# Changing an antibody Fv against a Sphingomonadales multi-ubiquitin domain-containing protein

Target sequence: MAKEKLVTIAINSRKFEEPKGKITYDRVVALAYPDHAQFPDATYSIVYERGASGRAQGTLSKDGSVEIVEGMRFRVKRTGES

Starting Fv, with heavy chain (HC) and light chain (LC) each numbered sequentially: VH: QVQLQHSGGGLEQPGGSLRISCAASGFTYSNLTSSWVRQAPGKGLQWVSTILPSGNITHYADSVRGRFTVSRDTSKNMVYLQMNSLRVEDTALYYCVKEYYTELFWGQGTLVTVSS VL: DIQMTQSPATLSVSPGETVTLSCRASQSVLEFLAWYRHKAGQAPMILVSGASNRASGAPARFSGSGYGTEFTLTITSLQSEDFAVYYCLQYFSRPWTFGQGTKVEVK

Here is the predicted structure of the unmutated complex.
Amino acid sequence: MAKEKLVTIAINSRKFEEPKGKITYDRVVALAYPDHAQFPDATYSIVYERGASGRAQGTLSKDGSVEIVEGMRFRVKRTGES
Amino acid sequence: QVQLQHSGGGLEQPGGSLRISCAASGFTYSNLTSSWVRQAPGKGLQWVSTILPSGNITHYADSVRGRFTVSRDTSKNMVYLQMNSLRVEDTALYYCVKEYYTELFWGQGTLVTVSS
Amino acid sequence: DIQMTQSPATLSVSPGETVTLSCRASQSVLEFLAWYRHKAGQAPMILVSGASNRASGAPARFSGSGYGTEFTLTITSLQSEDFAVYYCLQYFSRPWTFGQGTKVEVK
Repeated sequence: MAKEKLVTIAINSRKFEEPKGKITYDRVVALAYPDHAQFPDATYSIVYERGASGRAQGTLSKDGSVEIVEGMRFRVKRTGES
Repeated sequence: QVQLQHSGGGLEQPGGSLRISCAASGFTYSNLTSSWVRQAPGKGLQWVSTILPSGNITHYADSVRGRFTVSRDTSKNMVYLQMNSLRVEDTALYYCVKEYYTELFWGQGTLVTVSS
Repeated sequence: DIQMTQSPATLSVSPGETVTLSCRASQSVLEFLAWYRHKAGQAPMILVSGASNRASGAPARFSGSGYGTEFTLTITSLQSEDFAVYYCLQYFSRPWTFGQGTKVEVK
């Protein structure tokens, strides 16, 4: 496997180093909630921002992915179970 | 109740080696991002090295890369810094720092002196 | 590397006063900013981490604020032990970088 560049992101106030490129909904959930496998029917709200001002905000939907950049911030909340 | 106990500091000659360590107790989580920072006499603090929870991801300041190795033993909640090819400018008080979310936990440090 | 700039460089004040120290980062560090106090001959004392979380053991007169690139430390009712040098530090990205310090001295 070729060595990939890493970027630093924050998820729920925890820092992670992830490969530059896209990060998936499932990956963000796994990083935010290490116990996620115990709750396979849970649903999650994921909101992100790419700048300190918050102008580059967005949401990350189930089955989606988003390009990450250095300093990108995610907020992840468990919203229920289906 | 959170305690970071340092050990292994002392006096060494240039070109010599030392290993310093940091034992953590009182944490709910035993596998935290851990960093070494140091303060040389009359100087400010300098970041030296970081080891991430995955255990194999390590980072070094340019001034120590290739000479220092950070490692951990998660079963004992220990973090180590192996310092080889020591130089006089490595003389400093070395601190172990642990991150929990946005909080930093800081020990009292251990003194490393490098002189002939 | 993220440059950390503190102001003022020196602050001359009397005991009992309230002071505010500033720290600016050259790029966003989110909330990953800490403040520590250093007195000659003593180990650094962490006062605030996460921009606004007062450290365990830090006196209640210390409070931090800020996000992104601009941060402040406020010290209310200065005590004799508070005449020292104060530093900010960002621990968002490597290398960690430190402000040059603000010296708080008795008027």

All structures and binding outcomes here are computational estimates, and none has been measured.

## HC Y101->Q

Predicted binding with HC Y101->Q worsens. The tyrosine in CDR-H3 lies against target S13 and R14, whereas glutamine only grazes S13. A broad ring probably covers this patch better than a thin, flexible amide. The starting design remains the current lead.

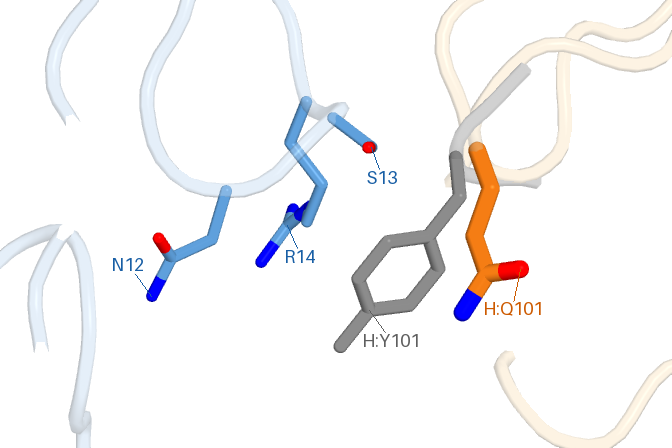
HC Y101->Q near target N12, S13 and R14, with the old side chain gray, the new one orange and target residues blue. Here and below, any dashes link polar atoms that lie close in one sampled model; the discussion ignores those that don't recur across predictions.

## LC E31->Q

The LC E31->Q mutant is predicted to be strongly detrimental. The CDR-L1 glutamate hydrogen bonds to target S13, while the mutant cannot be placed reliably on the target. Glutamine is nearly the same size, so the carboxylate may be what matters, though there are no trustworthy new contacts to check.

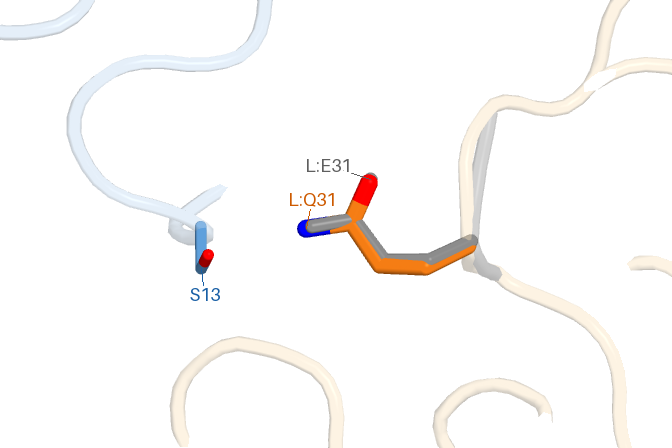
LC E31->Q overlaid on the earlier design's pose, beside target S13.

## LC R94->H

As a result of LC R94->H, computed affinity roughly holds. The salt bridge from this CDR-L3 position to target E17 becomes a hydrogen bond. HC I57 gains contact with E17, and LC F92 loses contact with target K15. A full positive charge seems dispensable here, but the current lead stays.

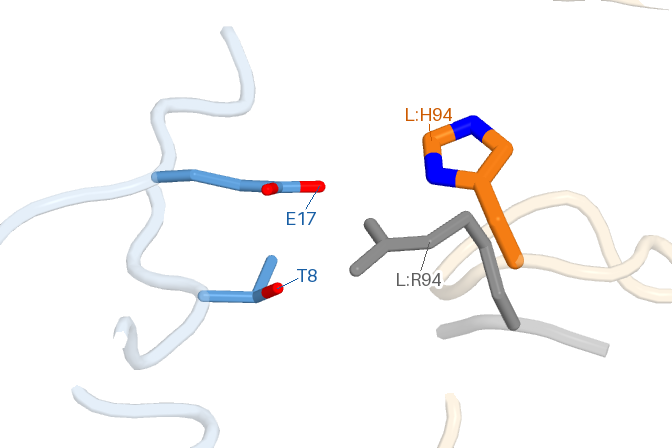
LC R94->H with target T8 and E17.

## LC R94->K

Modelled binding with LC R94->K improves, making this the current lead. Lysine keeps the salt bridge to target E17, despite sitting near the like charge of target K15, and HC I57 again meets E17. Histidine brought that I57 contact without a benefit, so the advantage may lie in combining a slimmer side chain with a retained charge.

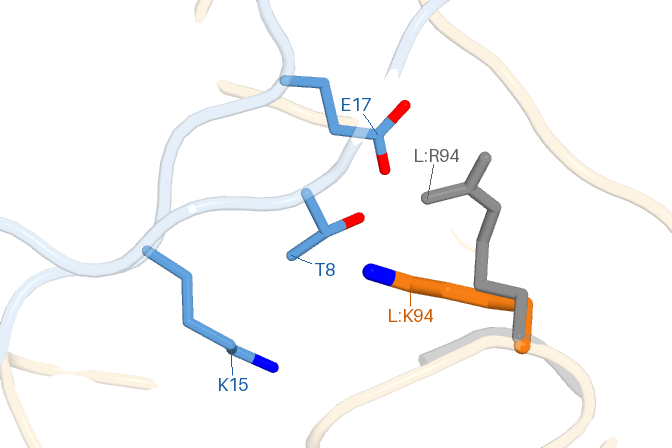
LC R94->K with target T8, K15 and E17.

## HC T33->E

For HC T33->E, the predicted verdict is detrimental. The CDR-H1 threonine has no consistent contact with the target, and glutamate adds a salt bridge to target K15. That looks attractive, but HC E99 already pairs with this lysine. A second acid may cost more in desolvation and repulsion than it returns.

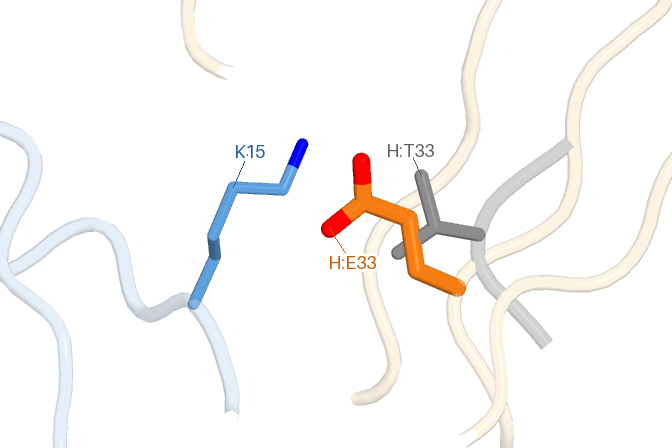
HC T33->E with target K15.

## LC E31->L

As a result of LC E31->L, expected affinity drops sharply. Leucine cannot make the hydrogen bond to target S13 and finds no lasting partner. LC L30 picks up target R73, while LC F92 loses target K15. With both an amide and a hydrocarbon faring badly, this position appears to need the acid.

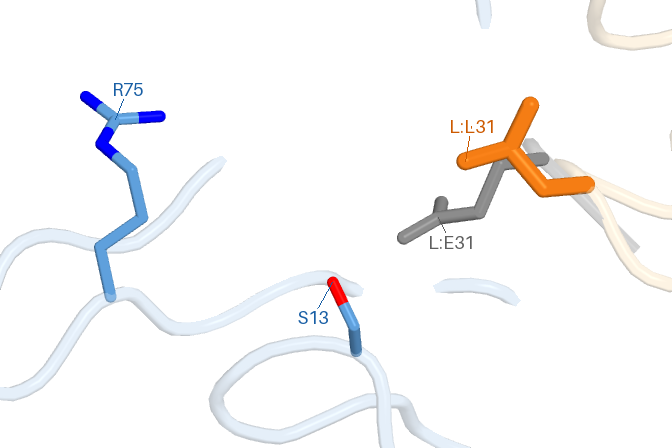
LC E31->L with target S13 and R75.

## LC F92->Q

Predicted binding with LC F92->Q is much worse. In CDR-L3, phenylalanine rests across target T8, K15 and G71, and the glutamine mutant has no dependable bound arrangement. Glycine's lack of a side chain leaves backbone accessible, which plausibly suits a flat ring better than a flexible polar group.

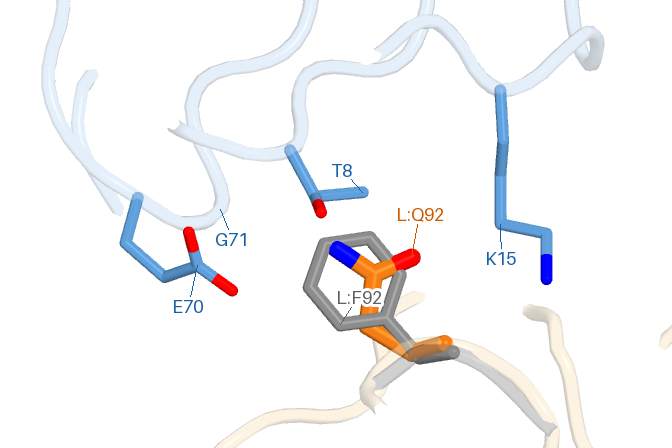
LC F92->Q overlaid on the earlier design's pose, with target T8, K15, E70 and G71.

## HC H59->K

The HC H59->K mutant comes out strongly detrimental in the prediction. The CDR-H2 histidine both hydrogen bonds to target E17 and nestles against it. Lysine forms a salt bridge instead, but LC K94 loses its own bridge to E17 and HC I57 loses contact too. LC Y67 newly touches target R73. The added lysine seems to disrupt the group around E17.

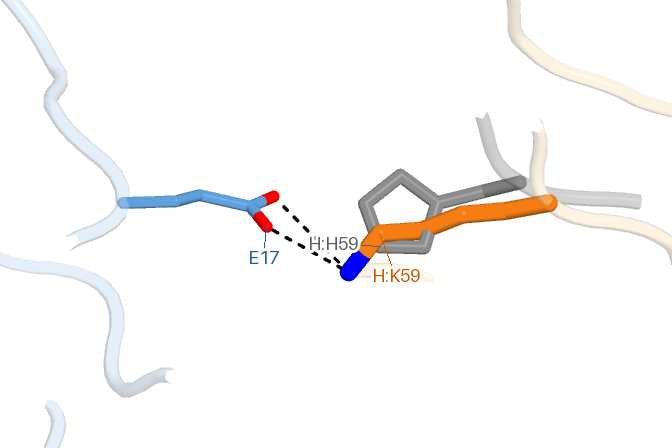
HC H59->K with target E17.

## HC T102->S

As a result of HC T102->S, predicted affinity increases, and this becomes the current lead. Threonine in CDR-H3 only brushes target S13, whereas serine makes a backbone-to-backbone hydrogen bond with it. Since the bond is between main chains, removing the methyl group probably helps by letting the loop settle against the target.

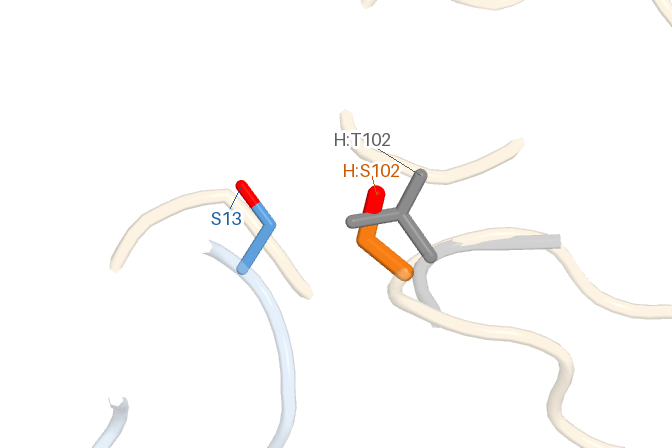
HC T102->S with target S13.

## HC L52->R

Computed binding with HC L52->R worsens. The CDR-H2 leucine leans on target E17. Arginine keeps that contact and adds a hydrogen bond to the target K15 backbone, while LC F32 reaches target S13. However, LC K94 loses its salt bridge to E17. As at HC 59, another cation here may unsettle the existing arrangement.

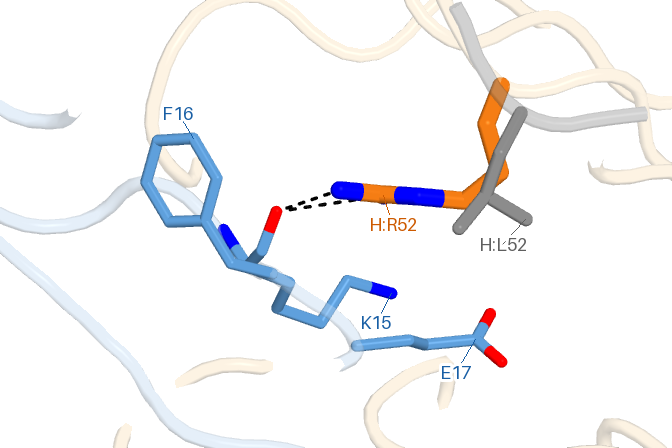
HC L52->R with target K15, F16 and E17.

## LC F32->T

The modelled verdict on LC F32->T is detrimental. The CDR-L1 phenylalanine covers target A10 and K15, while threonine reaches only K15. LC L30 and Y67 gain contact with target R73, apparently without compensating. A large hydrophobic side chain is likely needed to reach the small alanine on the target's strand.

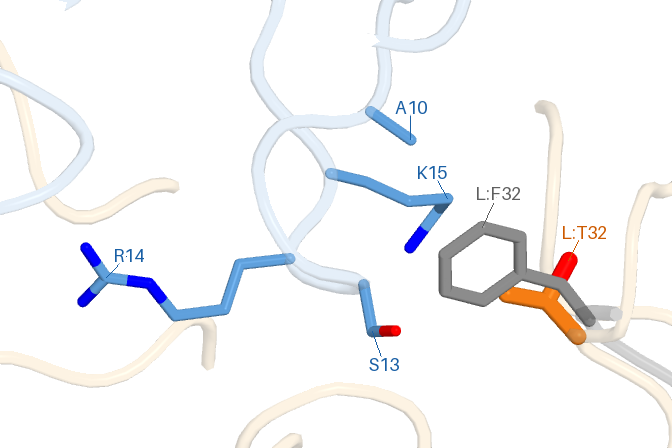
LC F32->T with target A10, S13, R14 and K15.

## LC F92->S

As a result of LC F92->S, modelled affinity falls steeply. In the current lead, the ring contacts target T8, E70 and G71. Serine just skims target T8 and K15, although LC F32 gains target S13. Together with the glutamine mutant, this suggests that polar groups cannot replace the ring's broad surface.

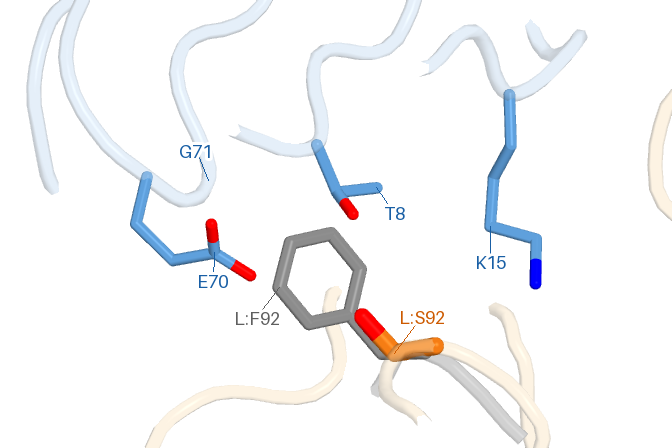
LC F92->S with target T8, K15, E70 and G71.

## LC P95->A

Predicted binding with LC P95->A improves, so it joins the current lead. Neither residue at this CDR-L3 position keeps a contact with the target. Next door, LC K94 trades its salt bridge to target E17 for close packing and is no longer near target K15, while LC F92 loses target E70. Removing proline may relax the loop, but the contacts alone do not explain the gain. They do suggest that the K94 salt bridge is not essential.

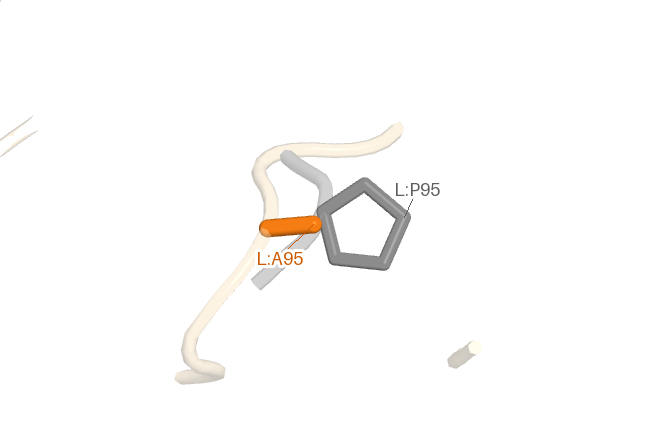
LC P95->A, with no target residue close enough to be drawn.

## HC I57->V

The HC I57->V mutant is predicted to be essentially inconsequential. Isoleucine in CDR-H2 contacts target L6 and E17, and the shorter valine keeps only L6. Its reach to E17 therefore seems to add little. The current lead keeps isoleucine.

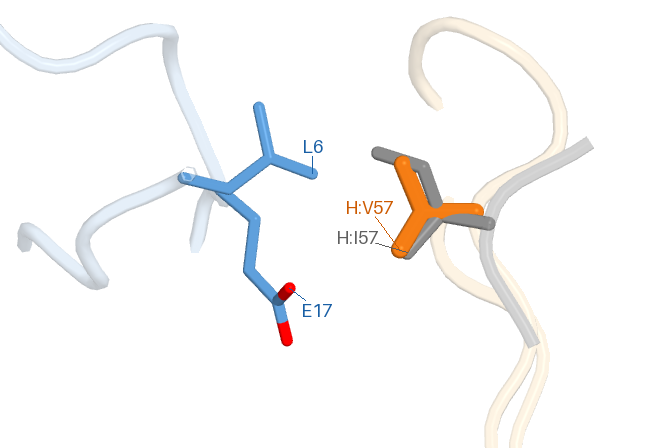
HC I57->V with target L6 and E17.

## HC E99->Y

As a result of HC E99->Y, expected affinity decreases greatly. The CDR-H3 glutamate forms a salt bridge with target K15, which tyrosine merely lies against. HC Y29 loses its hydrogen bond to target R14 and touches target P34, LC K94 loses target E17, and LC F92 gains a backbone hydrogen bond to K15. Leaving the lysine without its counter-charge is the likely main cost.

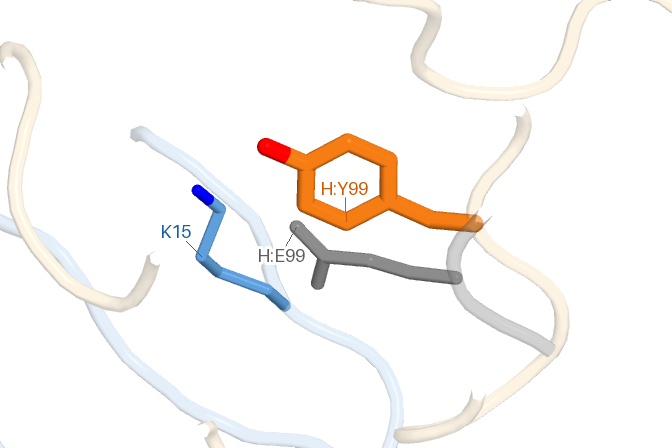
HC E99->Y with target K15.

## HC Y29->L

Computed binding with HC Y29->L stays about level. The CDR-H1 tyrosine lies along target R14 and hydrogen bonds to it, while leucine keeps only the packing. That hydrogen bond appears to contribute little, and the current lead is unchanged.

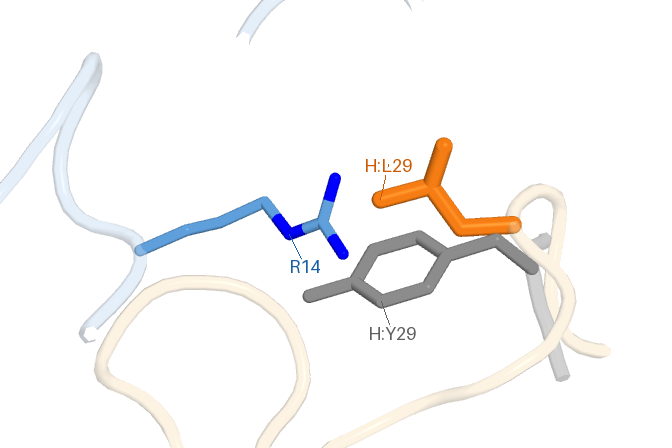
HC Y29->L with target R14.

## The resulting design

The best design overall carries LC R94->K, HC T102->S and LC P95->A. It is predicted to bind far better than the starting Fv, with a confidently modelled interface.

Final sequence: VH: QVQLQHSGGGLEQPGGSLRISCAASGFTYSNLTSSWVRQAPGKGLQWVSTILPSGNITHYADSVRGRFTVSRDTSKNMVYLQMNSLRVEDTALYYCVKEYYSELFWGQGTLVTVSS VL: DIQMTQSPATLSVSPGETVTLSCRASQSVLEFLAWYRHKAGQAPMILVSGASNRASGAPARFSGSGYGTEFTLTITSLQSEDFAVYYCLQYFSKAWTFGQGTKVEVK

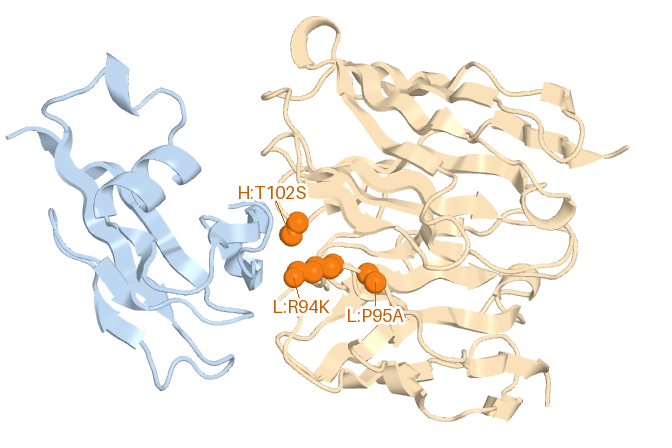
The final complex, with the target pale blue, the Fv pale orange and the side chains that differ from the start as orange spheres.

## What this target wants from a binder

The predictions favor a binder organized around target S13, R14, K15 and E17. For K15, they favor an acid at HC 99, alongside a backbone hydrogen bond from LC Y91, which was never varied. For S13, they favor glutamate at LC 31 and a small serine at HC 102 that allows the backbones to pair.

Aromatic rings are favored around these polar contacts: LC F92 over target T8 and G71, LC F32 over target A10 and K15, and HC Y101 over target S13 and R14. Target E17 is best served by HC H59 and L52 with lysine at LC 94, followed by alanine rather than proline at LC 95. HC 29 and HC 57 tolerate the hydrophobic alternatives tried.

The predictions argue against removing the acids at HC 99 or LC 31, or replacing those three rings with smaller polar residues. They also disfavor crowding extra charge around target residues that already have partners: glutamate at HC 33, lysine at HC 59 and arginine at HC 52 each add a polar contact, yet each lowers predicted binding.